Q: The target is a coil containing protein from Clostridia, with this sequence: MSRNEIEQKIRDLKTRLSCQESDIGDWKVAKCMEYSTLGLEAPYDFQELHEKRQAVRNEIDALEAELKIAPISEEEIA

The starting minibinder is: SSEEEKEEIREEVKKVLFKFMSKEFPKLPKEKIKKAIEEVMENSEAVERLIEEEVKEGTPEAEIIAAALRLLSGKLIEKLEEIEEQ

Computed backbone of the complex, before any changes:
């Protein structure tokens, strides 16, 4: 995978965590806190949400590590 | 007193944020999470106004805390994600 492809994948994964339309977005974490505080029944599986978000964060970490050691190819320079 | 109630609410907001953000960001040092929480709390005029008005109106504490969390959560998560990238 080229440096540009790695960088694009990282951006896409970060967007999946932050985007308001995302099924695992930051807004769902905020809702977990609100429902917990109000003593309301959870609207979705909070542990499943946490696990999905952590998996995405781990993938971002792995891609960032790969980017640090990726060689600059002549194709990317051209 | 009104000041005591407001301080109790602020402390509870911080506790809830810390509990959830520690789980969300397990690799971040606890002190960086605490510092970020203090910063978003201190910098939010909207939260200060919310707590002031709702305590005055006699709103149940849990409702005030939930509303404060709604105002703070996005900014805090964004800030912690930026810290993690450094």
């Amino acid at each position: 995978m080229s440096r540009n492809e790695i960088e694009q994948k990282i951006r896409d994964l970060k967007t999946r965590l932050s985007c308001q339309e995302s099924d695992i977005g930051d807004w769902k974490v905020a809702k977990c806190m609100e429902y917990s505080t109000l003593g309301l029944e959870a609207p979705y599986d909070f542990q499943e949400l946490h696990e999905k978000r952590q998996a995405v964060r781990n993938e971002i970490d792995a891609l960032e590590a790969e980017l640090k050691i990726a060689p600059i190819s002549e194709e990317e320079i051209a | 007193s009104s000041e005591e109630e407001k301080e109790e609410i602020r402390e509870e907001v911080k506790k809830v944020l810390f509990k959830f953000m520690s789980k969300e960001f397990p690799k971040l040092p606890k002190e960086k999470i605490k510092k970020a929480i203090e910063e978003v709390m201190e910098n939010s005029e909207a939260v200060e106004r919310l707590i002031e008005e709702e305590v005055k109106e006699g709103t149940p504490e849990a409702e005030i805390i939930a509303a404060a969390l709604r105002l703070l959560s996005g900014k805090l998560i964004e800030k912690l994600e930026e810290i993690e990238e450094q």

A: All structures here are modeled, so every effect on binding is a prediction rather than a measurement.

Q: The first candidate makes two changes in the binder's helix 1, p.Phe20Ala and p.Lys23Leu. How does it fare?

A: It is predicted to bind far more weakly than the start. Phe20 lies against the target's Cys32, Met33 and Ser36, whereas alanine reaches only Met33. Leu23 stays beside target His50 and adds a backbone hydrogen bond there, but loses lysine's hydrogen bond to target Gln47. Removing the ring plausibly costs packing, though either change could be responsible.

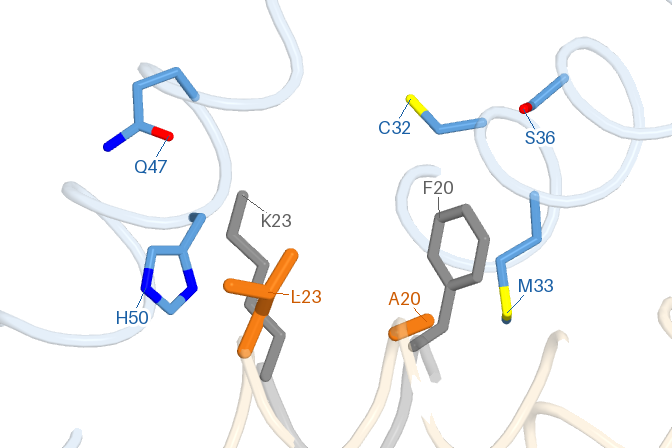
Changes p.Phe20Ala and p.Lys23Leu, with old side chains gray, new ones orange, and target Cys32, Met33, Ser36, Gln47 and His50 blue. These views use one predicted model apiece and draw its polar contacts as dashes; only those that persist from model to model count as bonds in the text.

Q: What about p.Phe25Leu with p.Pro26Glu, in the following loop?

A: That pair comes out far behind in the prediction. Originally, Phe25 rests on target Arg57 and Pro26 on target Gln54. The candidate cannot be placed reliably, so its contacts are unknown. The aromatic face or proline's rigidity may matter.

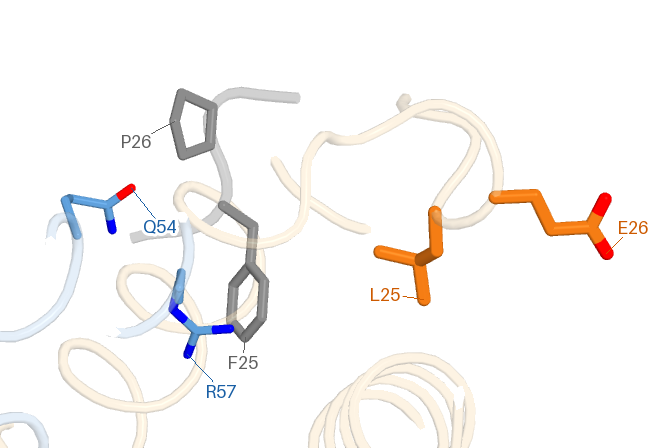
Changes p.Phe25Leu and p.Pro26Glu, overlaid on the earlier pose near target Gln54 and Arg57.

Q: And p.Ala66Val, in helix 4?

A: It is predicted to strengthen binding. Alanine touches only target Leu38, while valine also reaches Glu34 and Thr37, suggesting that its branches fill spare room. Elsewhere, binder Val16 meets target Met33, and binder Phe20 and Lys23 meet target Phe46, although hydrogen bonds to target Gln47 and Gln54 disappear. This becomes the current lead.

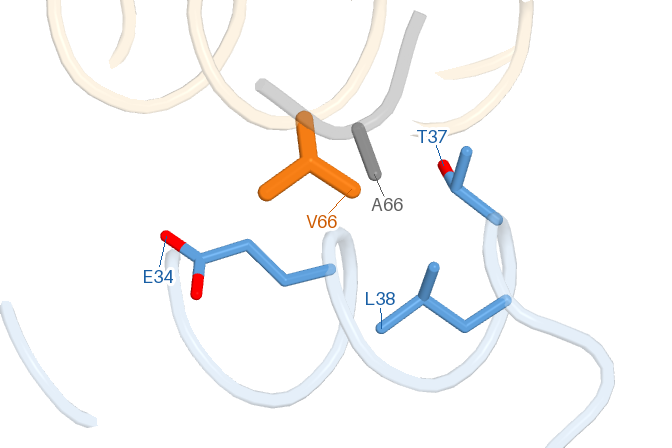
Change p.Ala66Val beside target Glu34, Thr37 and Leu38.

Q: With Val66 in place, what does p.Ile65Leu do next door?

A: The predicted binding is much weaker, so isoleucine stays. Both isomers touch target Thr37, but binder Lys23, Pro26 and Leu69 lose their respective contacts with target Phe46, His50 and Met33. Moving the side chain's branch point may alter how the whole binder sits.

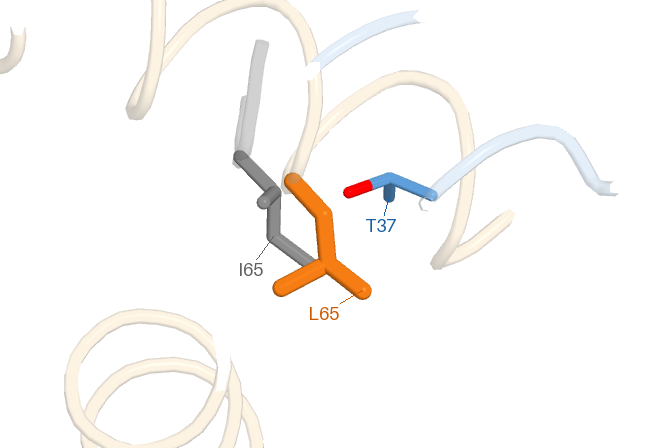
Change p.Ile65Leu beside target Thr37.

Q: Back in helix 1, how does p.Phe20Met do?

A: It is predicted to be very harmful. In the current lead, the ring spans target Cys32, Met33, Ser36 and Phe46; with methionine, no dependable binding arrangement emerges. Methionine is hydrophobic too, so this patch probably favors the ring's broad, rigid shape.

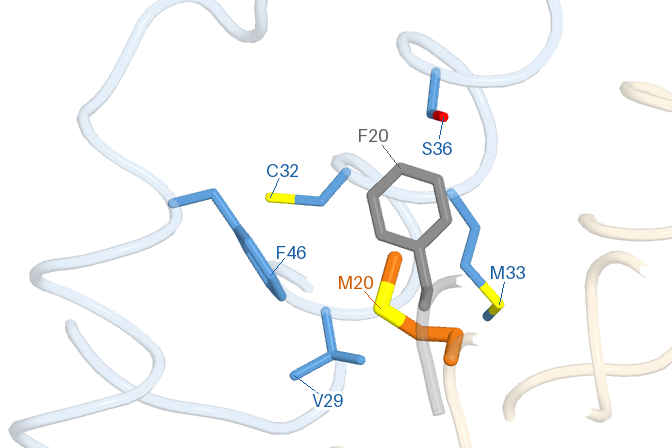
Change p.Phe20Met among target Val29, Cys32, Met33, Ser36 and Phe46.

Q: What happens with p.Gly74Glu in helix 4?

A: It comes out about level in the prediction and is not kept. Glycine has no consistent contact, while glutamate reaches target Asp26. Any benefit from that contact may be offset by bringing two acidic groups together.

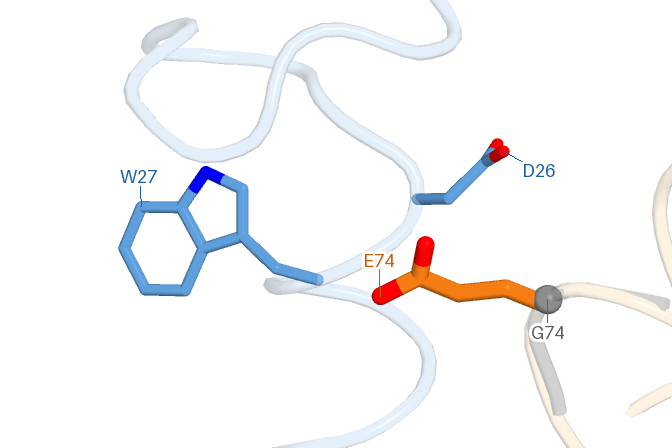
Change p.Gly74Glu near target Asp26 and Trp27.

Q: And its neighbor, p.Ser73Leu?

A: It is predicted to be harmless, without a clear gain. Serine grazes target Ala30 and Met33, and leucine settles against both, plus Val29. Meanwhile binder Ile77 loses target Val29, and contacts around the binder's loop rearrange, so the extra bulk may just trade one interaction for another. Ser73 stays.

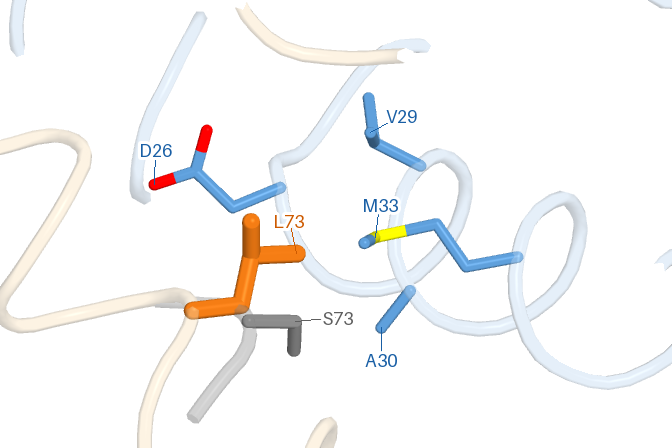
Change p.Ser73Leu facing target Asp26, Val29, Ala30 and Met33.

Q: One helical turn earlier, what does p.Leu69Lys do?

A: This candidate falls far behind the current lead in the prediction. Leu69 sits against target Met33, and the lysine version has no trustworthy modeled position. A likely reason is the cost of burying a charge against a nonpolar side chain.

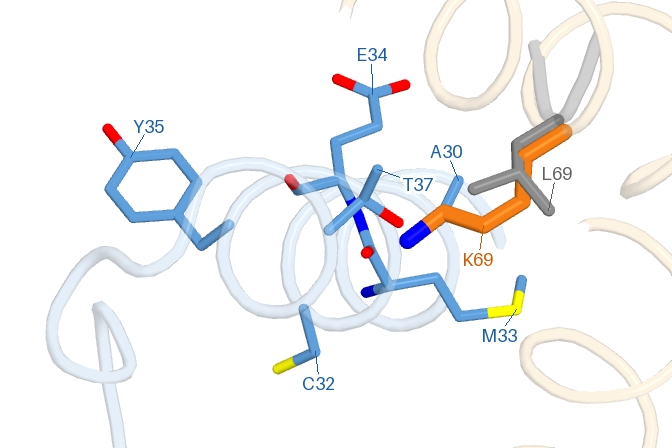
Change p.Leu69Lys, overlaid on the earlier pose near target Ala30, Met33, Glu34 and Thr37.

Q: How about p.Ala62Lys, near the beginning of that helix?

A: It is predicted to bind more tightly and becomes the current lead, retaining Val66. Alanine only skims target Thr37 and Leu38, whereas lysine lies against Leu38. Lysine's long hydrocarbon stem can pack while its charged tip stays in water, though that need not be why it comes out ahead.

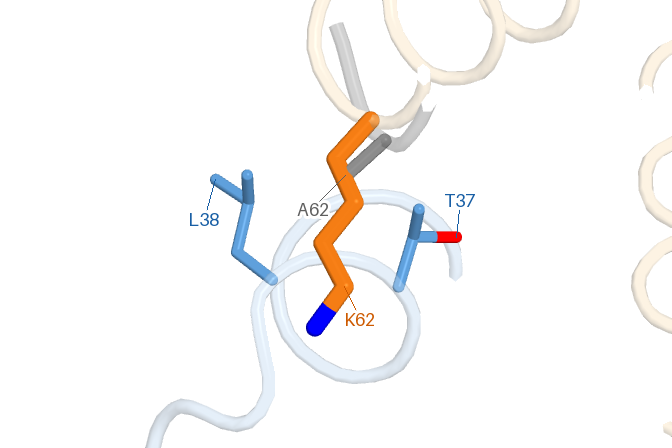
Change p.Ala62Lys beside target Thr37 and Leu38.

Q: What follows from p.Val16Leu in helix 1?

A: Binding is predicted to weaken sharply. Valine contacts target Met33, but the longer leucine meets Thr37 instead. Binder Glu24 also loses its backbone hydrogen bond to target His50. New contacts, including binder Met21 on target Met33, apparently do not compensate, and Val16 stays.

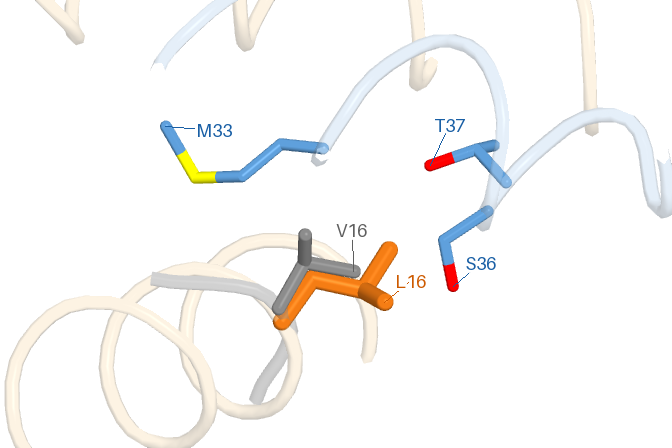
Change p.Val16Leu near target Met33, Ser36 and Thr37.

Q: What does p.Gly74Glu do now that the binder carries Lys62?

A: This time it comes out behind in the prediction. Glycine makes only glancing contact with target Asp26, while glutamate hydrogen-bonds to target Gln20. The backbone hydrogen bond between binder Glu24 and target His50 is again lost, which may outweigh the new one. A change's effect can depend on the surrounding design.

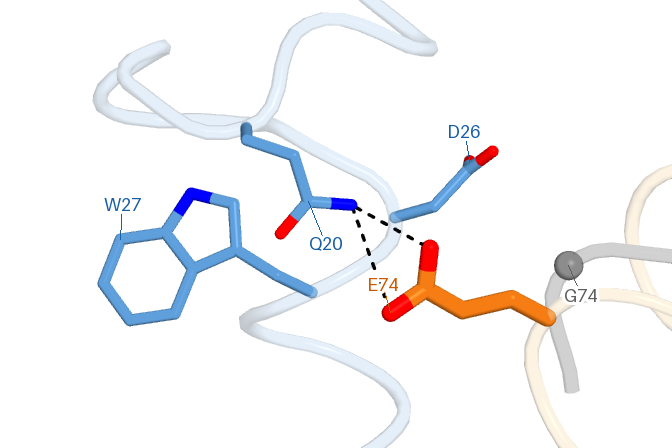
Change p.Gly74Glu near target Gln20, Asp26 and Trp27.

Q: Suppose p.Glu24Gln in helix 1 comes with p.Lys62Gln in helix 4?

A: Together they are predicted to be very harmful. Glu24 forms salt bridges with target Arg53 and Arg57 and hydrogen bonds with His50, while Lys62 leans on target Leu38. The candidate's placement is too uncertain to describe. Neutral glutamine cannot form salt bridges, making position 24 the likelier cause, but that change is never tested alone.

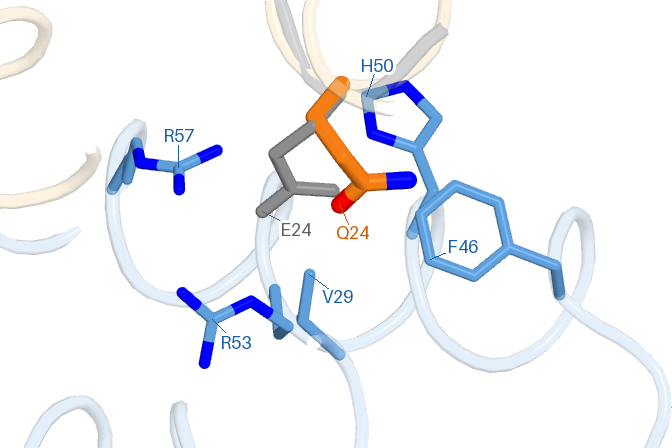
Change p.Glu24Gln, overlaid on the earlier pose near target His50, Arg53 and Arg57.

Q: And reversing a charge, with p.Lys62Glu alone?

A: Predicted binding is essentially unchanged, and Lys62 stays. Glutamate only brushes target Thr37 and Leu38, much as alanine does. Neither the positive charge nor the closer Leu38 contact therefore seems essential, and the contacts leave lysine's advantage over alanine unexplained.

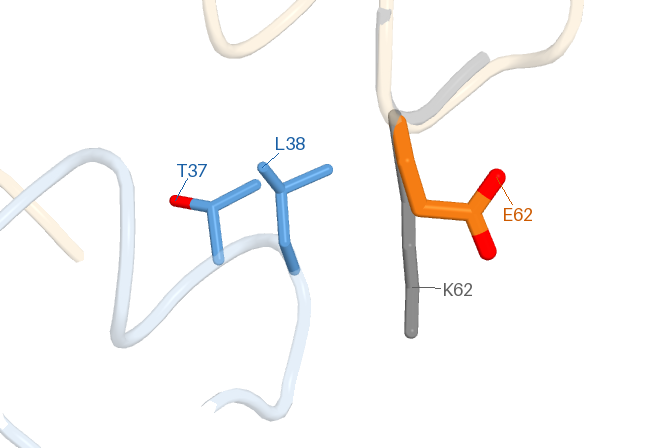
Change p.Lys62Glu beside target Thr37 and Leu38.

Q: At the far end of helix 4, what about p.Glu81Trp with p.Glu85Lys?

A: The pair comes out ahead in the prediction. Glu81 has a salt bridge to target Arg57 but sits near the acidic target Asp26, and Glu85 is similarly close to target Glu64. Trp81 gives up that bridge to cover the target's Leu17, Arg57, Ile60 and Asp61, hydrogen-bonding to Asp61. Lys85 forms salt bridges with target Asp61 and Glu64. Broader packing and better charge matching may both contribute, though their shares cannot be separated. Both changes join the current lead.

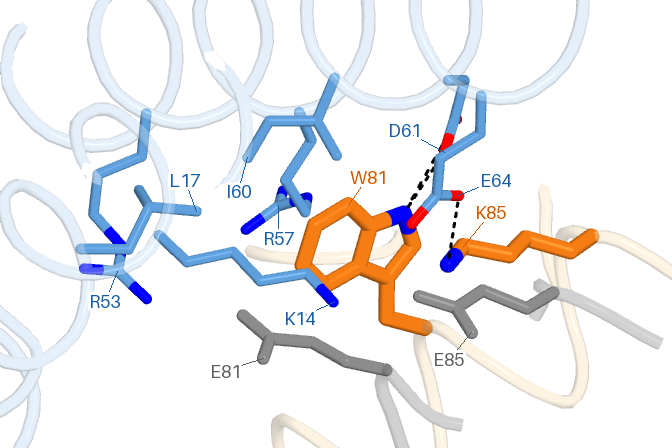
Changes p.Glu81Trp and p.Glu85Lys facing target Leu17, Arg57, Ile60, Asp61 and Glu64.

Q: How does p.Arg70Tyr fare, midway along that helix?

A: It is predicted to be neutral. Arginine rests against target Glu34 and forms a salt bridge with it. Tyrosine keeps the contact, substitutes a hydrogen bond and also touches target Ala30. The exchange appears even, and Arg70 is retained.

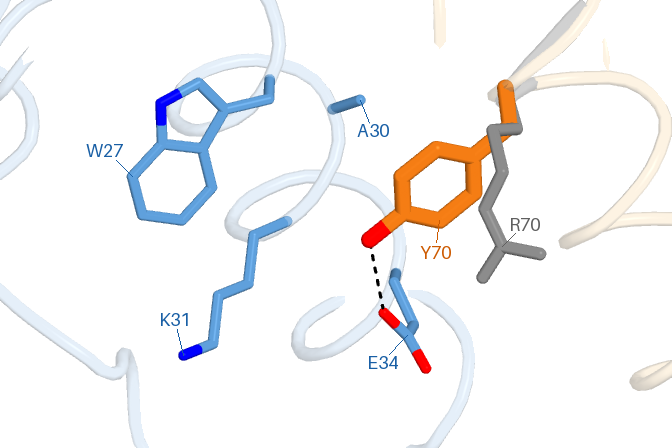
Change p.Arg70Tyr near target Trp27, Ala30, Lys31 and Glu34.

Q: What about p.Pro26Leu in the loop, with p.Lys85Tyr in helix 4?

A: That candidate is predicted to bind far more weakly. Proline rests on target His50, whereas leucine scarcely reaches Gln54. Tyr85 contacts target Lys14 and Ile60 and hydrogen-bonds to Asp61, but lysine's salt bridges are gone. Binder Glu24 also loses its bridge to target Arg57. Lost charge pairing, a looser loop or both could be responsible.

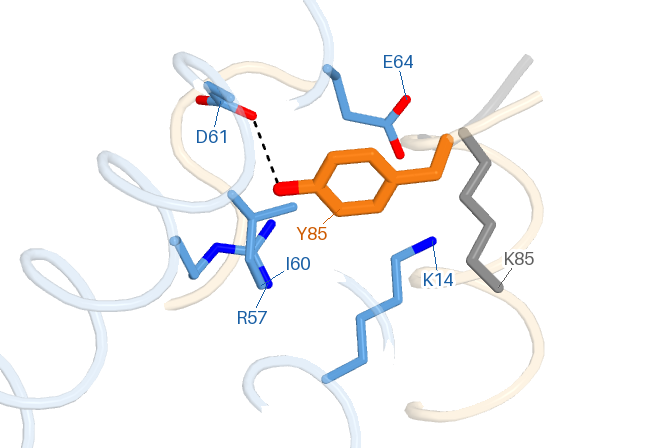
Change p.Lys85Tyr, with the old binder overlaid on the new pose, near target Lys14, Ile60, Asp61 and Glu64.

Q: Which design is best overall?

A: The one carrying p.Ala62Lys, p.Ala66Val, p.Glu81Trp and p.Glu85Lys, which comes out far ahead of the start in the prediction and has a confidently modeled interface.

Its sequence is: SSEEEKEEIREEVKKVLFKFMSKEFPKLPKEKIKKAIEEVMENSEAVERLIEEEVKEGTPEKEIIVAALRLLSGKLIEKLWEIEKQ

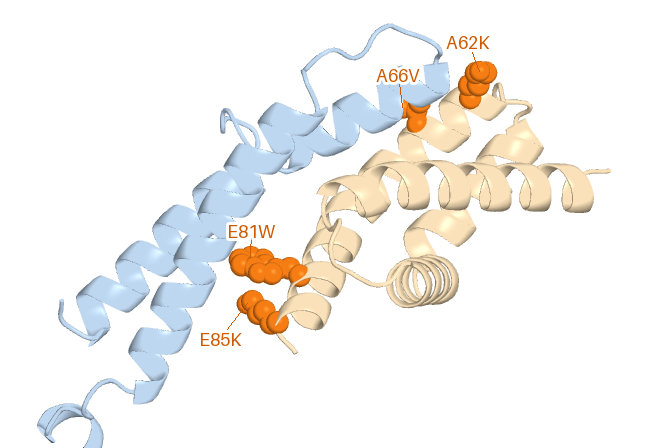
The final complex, with the target pale blue, the binder pale orange and side chains that differ from the start as orange spheres.

Q: So what does this target want from a binder?

A: The predictions favor closely fitted nonpolar side chains around the target's Met33, Thr37 and Leu38. On the binder, that means an aromatic Phe20, supported by Val16, Leu17, Ile65 and Leu69, and valine rather than alanine at 66.

They also favor complementary charges: binder Glu24 facing target Arg53 and Arg57, and binder Lys85 facing target Asp61 and Glu64, accompanied by the broad ring of binder Trp81. Binder positions 62, 70 and 73 appear more tolerant.

They argue against a charge at binder position 69, and against assuming that similar hydrophobic residues are interchangeable at 16, 20 or 65. Glutamate at 74 is neutral at best. The loop's Phe25 and Pro26 are safer kept, although the evidence for them, as for Glu24, Trp81 and Lys85, comes only from paired changes.